# Side-chain changes in a minibinder against an ArsR family transcriptional regulator

The surface that the binder covers on its target, an ArsR family transcriptional regulator, consists mainly of two stretches of helix and loop. One is largely polar and charged, while the other mixes glycines and prolines with longer polar side chains. The 92-residue binder faces them chiefly with helices 1 and 3.

Target sequence: MEDKNESLKERILKEMTVDYSNALEKNFEIAKQMVQITKEGKINVLKKESLTVREQIQAYLIGKLYAKVAGLTDNEFVGNKEFEDELGLPGGSLRPQLKNLRDSNQISQKKSGNNVLHFMPLNLVERTLNDLKVKLK

Starting binder sequence: SVDQEMDNLLERINELKVKAYKLRQEGRFNRAKRTIAEILRTIREYVEKLRQHPEAELAEDIPEFVEFYLMKVREALAYIREMRAAGKAVPD

Folding the sequences together gives this model.
Amino acid sequence: MEDKNESLKERILKEMTVDYSNALEKNFEIAKQMVQITKEGKINVLKKESLTVREQIQAYLIGKLYAKVAGLTDNEFVGNKEFEDELGLPGGSLRPQLKNLRDSNQISQKKSGNNVLHFMPLNLVERTLNDLKVKLK
Amino acid sequence: SVDQEMDNLLERINELKVKAYKLRQEGRFNRAKRTIAEILRTIREYVEKLRQHPEAELAEDIPEFVEFYLMKVREALAYIREMRAAGKAVPD
Repeated sequence: MEDKNESLKERILKEMTVDYSNALEKNFEIAKQMVQITKEGKINVLKKESLTVREQIQAYLIGKLYAKVAGLTDNEFVGNKEFEDELGLPGGSLRPQLKNLRDSNQISQKKSGNNVLHFMPLNLVERTLNDLKVKLK
Repeated sequence: SVDQEMDNLLERINELKVKAYKLRQEGRFNRAKRTIAEILRTIREYVEKLRQHPEAELAEDIPEFVEFYLMKVREALAYIREMRAAGKAVPD
């Protein structure tokens, strides 16, 4: 019989919260087909020519999550210059795709001073990887 | 909306680029070249919309954007030419 004196806070934490912490482990085998991570923490997106720019951005951000878990990078947040340098994309091809992904809630943003950084929230990892997996055939 | 139309054009450019790549991998070079022509037409539409709406934050990037995709088109056409010379075309 449940404790009748549970607070609303305790009930919310027990019954209404979701834990996405396992998303990276659960989807590791799909992610392994999309990205490689160097010992220096650089993310290599595999099969880039079969992916659109949007898909390359999503794969890169997922790779950052795995690199962070591995202790190879400090955080999962990515600025525009890093995307340009690491994906080989000009800003003119990159900025509209980042806006589209934000507006459609397929990635998230974080402000750091005057800079906008982007990241893949854990709750989107599984869906994103499943969509990308279709492109591996 | 204008923003949605421009997003759709940009998405189409990138989907066509992926399609043209797959066609080249399959040796379907006539279809790949037709898809590349469609890329170029779609780029023209996108650039024209950017010029009509410069506050879309991307107008200053037009030269870099065009140069990037023209480079990709030139690389694709060179690949097709090389692979045709090597006898790797399939009927399409």

All structures and binding outcomes described here are computed, not measured. Each candidate is made from the best design so far and compared with it.

## D7F

Binder D7, in helix 1, only grazes target N100. D7F yields a binder predicted to grip the target far more firmly than the starting design. The phenylalanine lies against target P96, Q97 and N100, and its ring probably covers surface that the short, charged aspartate cannot. Elsewhere, binder F68 gains contact with target L89, and binder L10 loses target Q97. The change is carried forward.

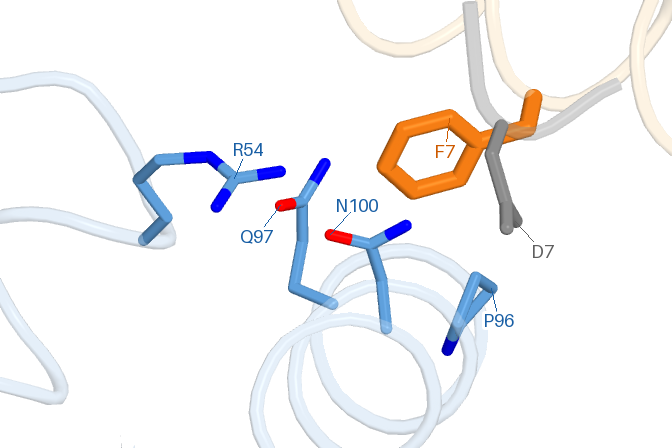
D7F, with the old side chain in gray, the new one in orange, and target R54, P96, Q97 and N100 in blue. In every panel, a dashed line is a polar contact in that particular model; the text goes by what most predictions agree on, which may be fewer bonds.

## E11L

Binder E11, in helix 1, forms a salt bridge with target R54 and a hydrogen bond to Q97. The model reports greatly impaired binding for E11L. Leucine hardly reaches either partner and can make neither polar bond, which likely accounts for the loss. E11 stays.

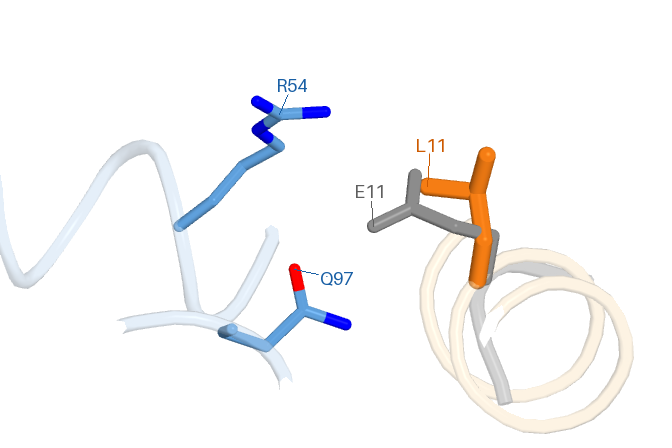
E11L beside target R54 and Q97.

## K72Y

Binder K72, in helix 3, makes marginal contact with target E49. The K72Y variant is predicted to lose affinity. Tyrosine finds no lasting partner, and binder F7 loses contact with target P96. Lysine may offer a loose attraction to the acidic E49, and it is retained.

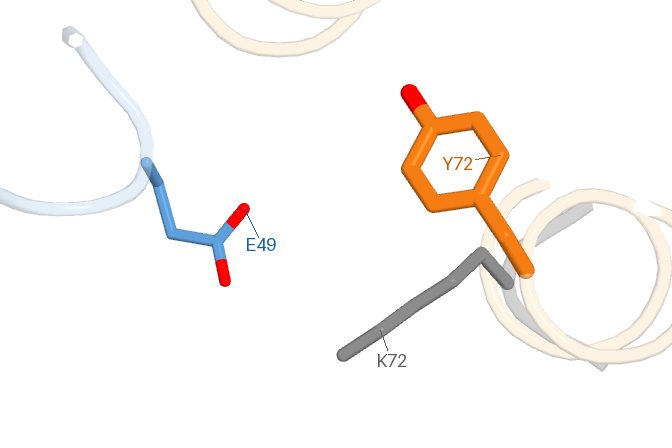
K72Y with target E49.

## V18I

Binder V18, in helix 1, rests against target S50, L51 and T52. V18I yields a binder expected to hold the target far less firmly. Isoleucine meets the same residues, but binder F7 loses target P96 and Q97, and binder K17 loses its salt bridge to target E49. The extra methylene may push helix 1 out of position. V18 stays.

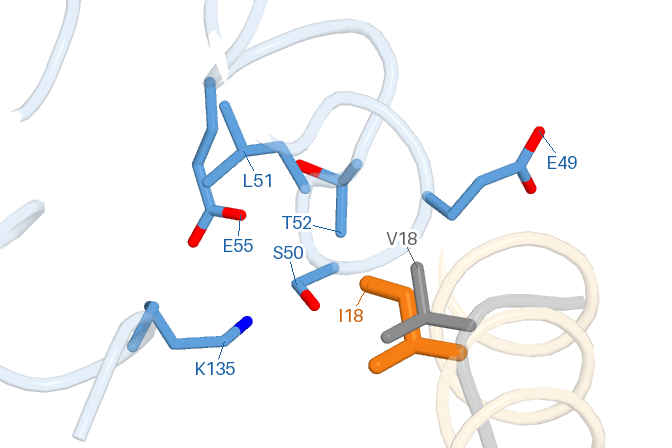
V18I near target E49, S50, L51 and T52.

## R84Q

Binder R84, in helix 3, has no persistent contact with the target. Modelled binding for R84Q is essentially unaltered. Glutamine is equally unengaged, suggesting that this position matters little to the interface. The change is not adopted.

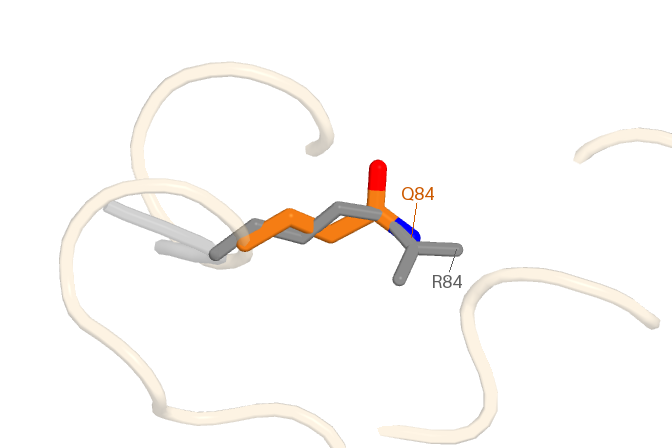
R84Q, with no target residue near enough to be drawn.

## E57L

Binder E57 lies in a loop and has no stable target partner. The E57L variant suffers a large loss of predicted affinity. The model cannot place it reliably on the target, so its contacts are unknown, and those of the glutamate do not explain the loss. E57 stays.

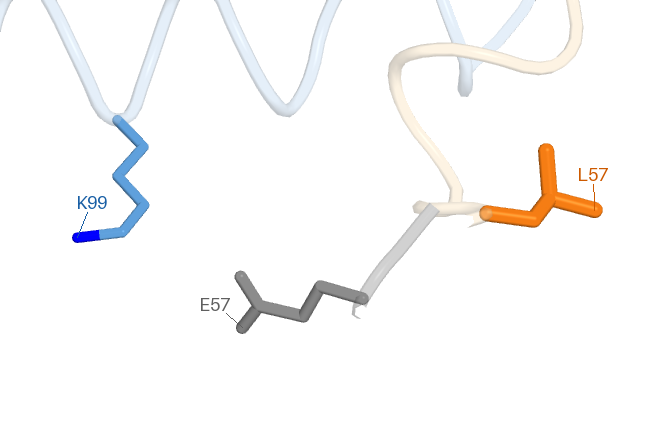
E57L laid onto the earlier design's pose, with target K99.

## F7R

Binder F7 covers target P96, Q97 and N100. F7R yields a binder with a far weaker computed grip. Its placement is uncertain, so no new contacts can be assigned. Both aspartate and arginine fare poorly here, which suggests a preference for a nonpolar ring over either charge. F7 is retained.

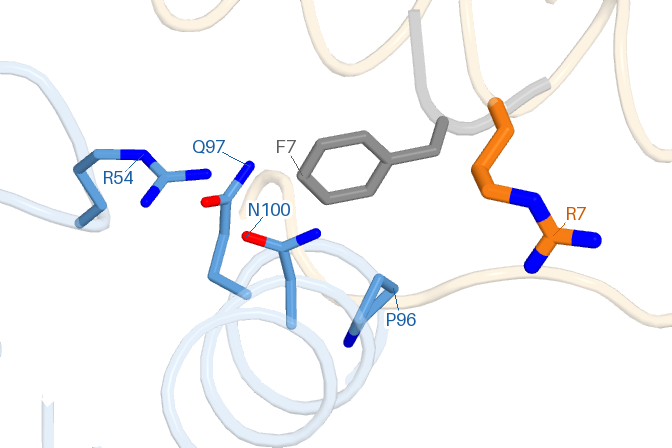
F7R superimposed on the earlier design's pose, with target R54, P96, Q97 and N100.

## L10M

Binder L10, one helical turn from F7, contacts target P96. The model indicates improved binding for L10M. Methionine reaches both P96 and Q97, perhaps because its unbranched chain adapts better to this surface. Binder E57 and D61 gain contacts with target K99 and P96, respectively, and binder E64 gains a hydrogen bond to the target G91 backbone. Binder Y69 loses its hydrogen bond to target S93. The change is carried forward.

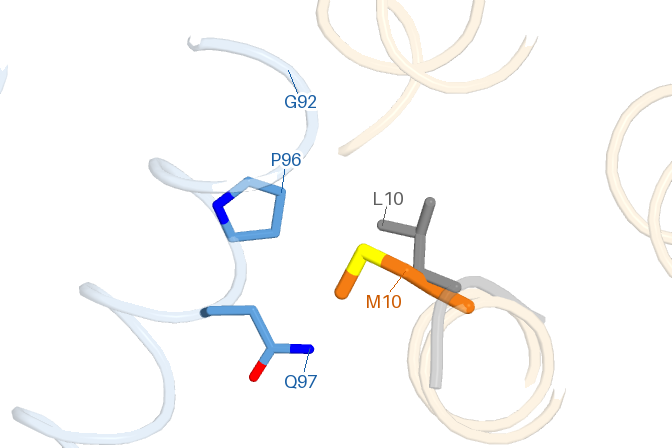
L10M beside target G92, P96 and Q97.

## K17M

Binder K17, in helix 1, forms a salt bridge with target E49. The K17M variant is predicted to keep about the same affinity. Methionine makes no lasting target contact, so the bridge appears to contribute little, as is common for ion pairs exposed to water. K17 stays.

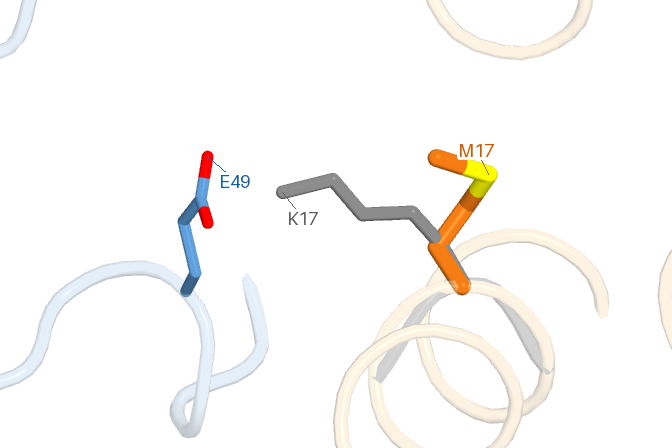
K17M with target E49.

## E64S

Binder E64, in helix 3, lies along target P90, G91 and G92, hydrogen-bonds to both glycine backbones and forms a salt bridge with R95. E64S yields a binder predicted to grip far less firmly. Serine keeps only the G92 hydrogen bond, probably because it lacks glutamate's reach and charge. Binder M10 and E57 also lose target Q97 and K99, respectively, although binder K72 gains a salt bridge to target E49. E64 is retained.

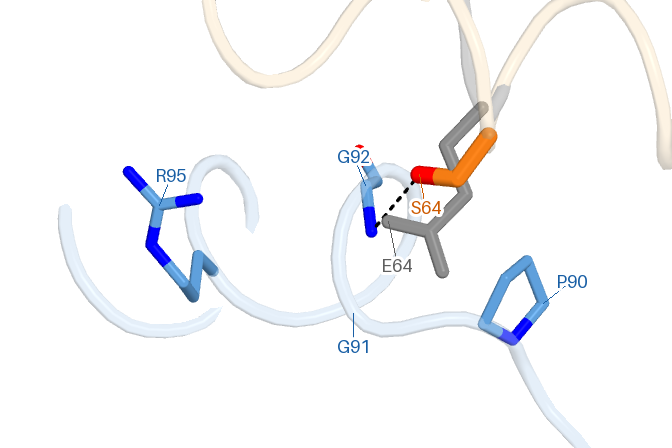
E64S beside target P90, G91, G92 and R95.

## V18H

Binder V18, seated on target S50, L51 and T52, is changed to histidine. Computed binding for V18H is severely impaired. No dependable bound arrangement emerges, but the result, like that for isoleucine, suggests little room for anything larger than valine. V18 stays.

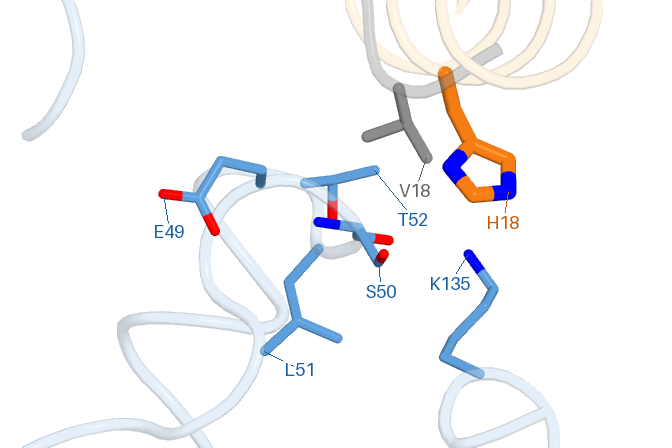
V18H laid onto the earlier design's pose, near target E49, S50, L51 and T52.

## F65I

Binder F65, in helix 3, lies against target S93. The F65I variant loses considerable affinity in the prediction. Isoleucine contacts target G92 instead, and the contacts that binder E57, D61 and E64 gain with L10M disappear. Despite new contacts from binder E15 to target T52 and binder K72 to target E49, the shorter, branched side chain seems to seat helix 3 less well. F65 is retained.

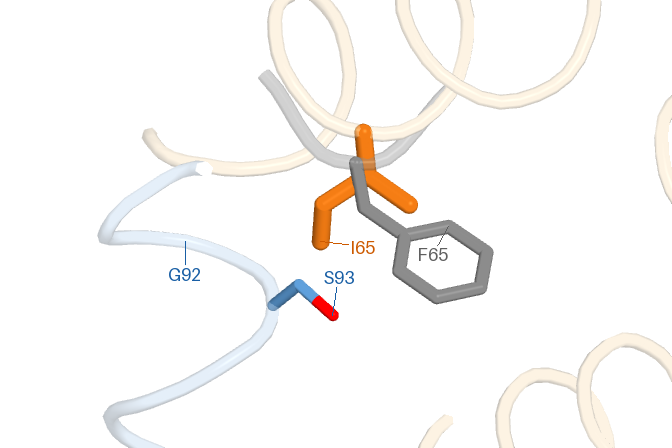
F65I with target G92 and S93.

## E11L in the presence of M10

Binder E11 still bonds with target R54 and Q97 in the best design so far. Here E11L yields a binder expected to grip far less firmly. Leucine only skims both residues, while binder K22 gains target S50 and binder E64 fits less closely against target G92. The same outcome in two backgrounds supports a need for glutamate's polar bonds. E11 stays.

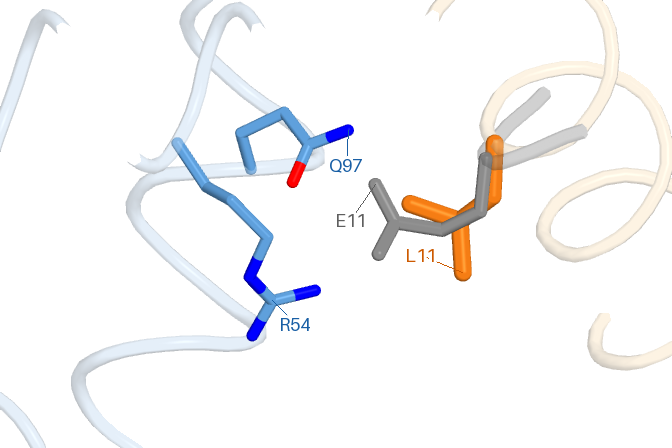
E11L with target R54 and Q97.

## Y21L

Binder Y21, in helix 1, leans on target E49. The model reports impaired binding for Y21L. Leucine still touches E49, so the contacts alone do not explain the loss, although a broad ring may cover that side chain better. Y21 is retained.

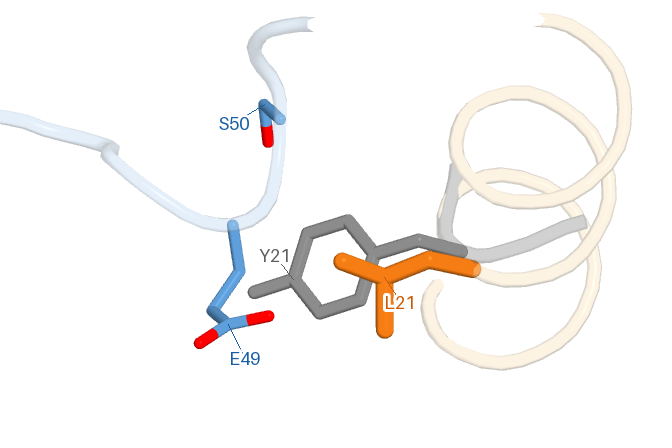
Y21L near target E49 and S50.

## Y69E

Binder Y69, in helix 3, now only brushes target V53 and S93. The Y69E variant gains predicted affinity. Glutamate makes only slight contact with S93, while the salt bridge from binder K17 to target E49 and the hydrogen bond from binder E64 to target G91 are lost. These contacts do not account for the gain. The change is carried forward.

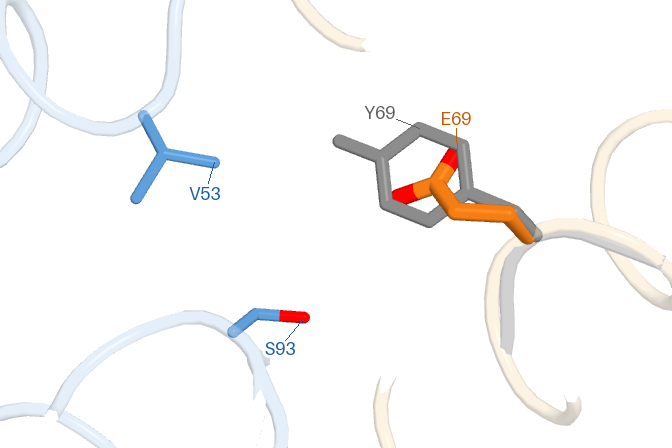
Y69E with target V53 and S93.

## F68Y

Binder F68, in helix 3, sits against target L89 and P90. F68Y yields a binder modelled to grip about as firmly. Tyrosine preserves both contacts and adds a hydrogen bond to the target G88 backbone, which may only repay the cost of removing water from the hydroxyl. F68 stays.

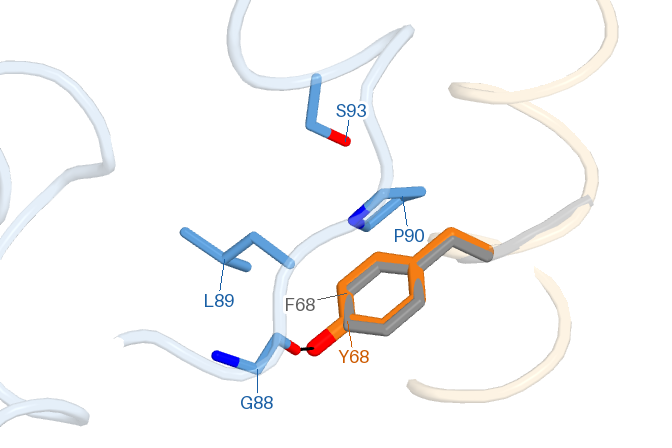
F68Y near target G88, L89, P90 and S93.

## E67R

Binder E67, in helix 3, has no regular partner on the target. Predicted binding for E67R is largely unaltered. Arginine finds no partner either, which probably explains why the charge reversal is tolerated. The change is not adopted.

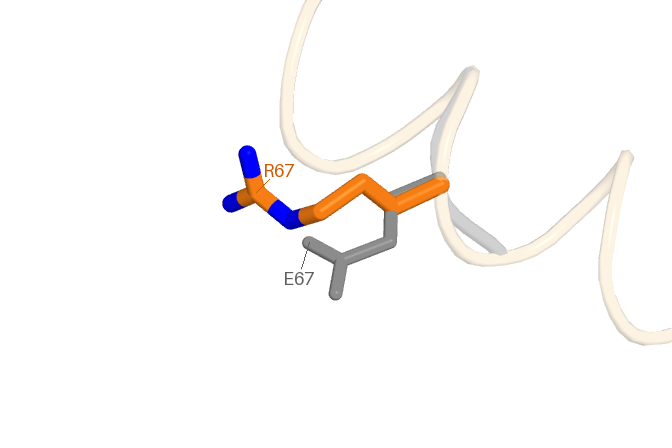
E67R, with no target residue close enough to show.

## E64L

Binder E64 spans target P90, G91 and G92, with a hydrogen bond to the G92 backbone and a salt bridge to R95. The E64L variant shows a large drop in computed affinity. Leucine merely grazes P90 and G92, binder M10 loses target Q97, and binder D61 fits less closely against target R95. Together with E64S, this suggests that the site needs both length and a carboxylate. E64 is retained.

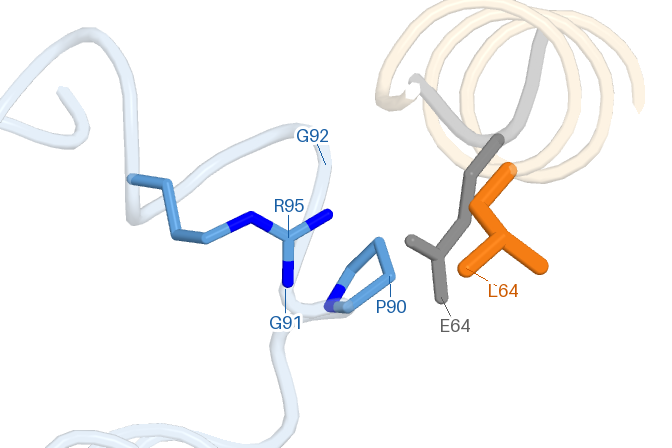
E64L beside target P90, G91, G92 and R95.

## V18P

Binder V18, still against target S50, L51 and T52, is changed to proline. V18P yields a binder predicted to hold the target about as firmly. Proline keeps those contacts, although binder N14 loses target T52. Proline often strains helices, but its compact size may suit a site that disfavors isoleucine and histidine. V18 stays.

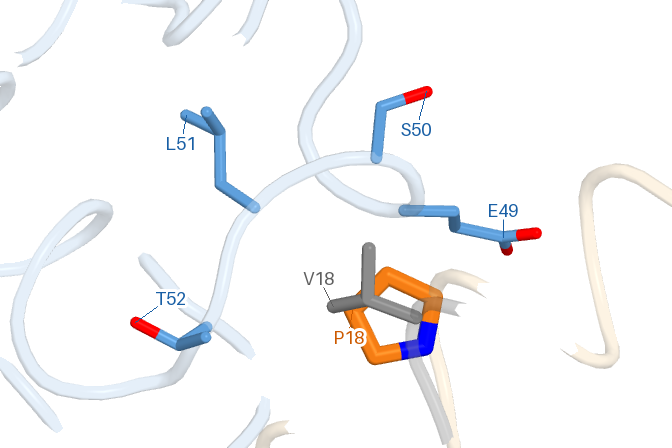
V18P near target E49, S50, L51 and T52.

## D7F+L10M+Y69E and the preferences of the target

The best design overall is D7F+L10M+Y69E, which is predicted to bind far more strongly than the starting design and has a confidently modelled interface.

Final binder sequence: SVDQEMFNLMERINELKVKAYKLRQEGRFNRAKRTIAEILRTIREYVEKLRQHPEAELAEDIPEFVEFELMKVREALAYIREMRAAGKAVPD

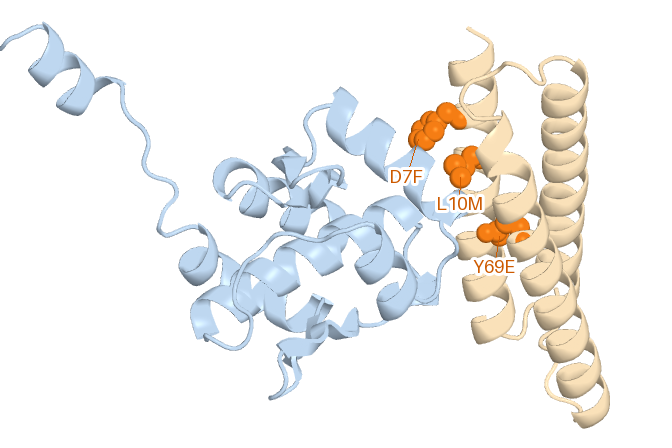
The whole final complex, with the target in pale blue, the binder in pale orange and the side chains that differ from the start as orange spheres.

Around target P96 and Q97, the predictions favor nonpolar cover, with a phenyl ring at binder position 7 and a flexible methionine at 10. They also favor glutamate at binder positions 11 and 64, where it pairs with target R54 and R95, respectively, and makes hydrogen bonds. Position 18 calls for a compact side chain against target S50 to T52. Aromatic rings are preferred at binder positions 21 and 65, and either phenylalanine or tyrosine serves at 68. Glutamate is favored over tyrosine at 69 and over leucine at 57, for reasons that remain unclear.

The predictions argue against charge at binder position 7, added bulk at 18, loss of the carboxylate at 11 or 64, branched aliphatic replacements at 21 or 65, and tyrosine at 72. The changes tried at 17, 67 and 84 make little difference to predicted binding.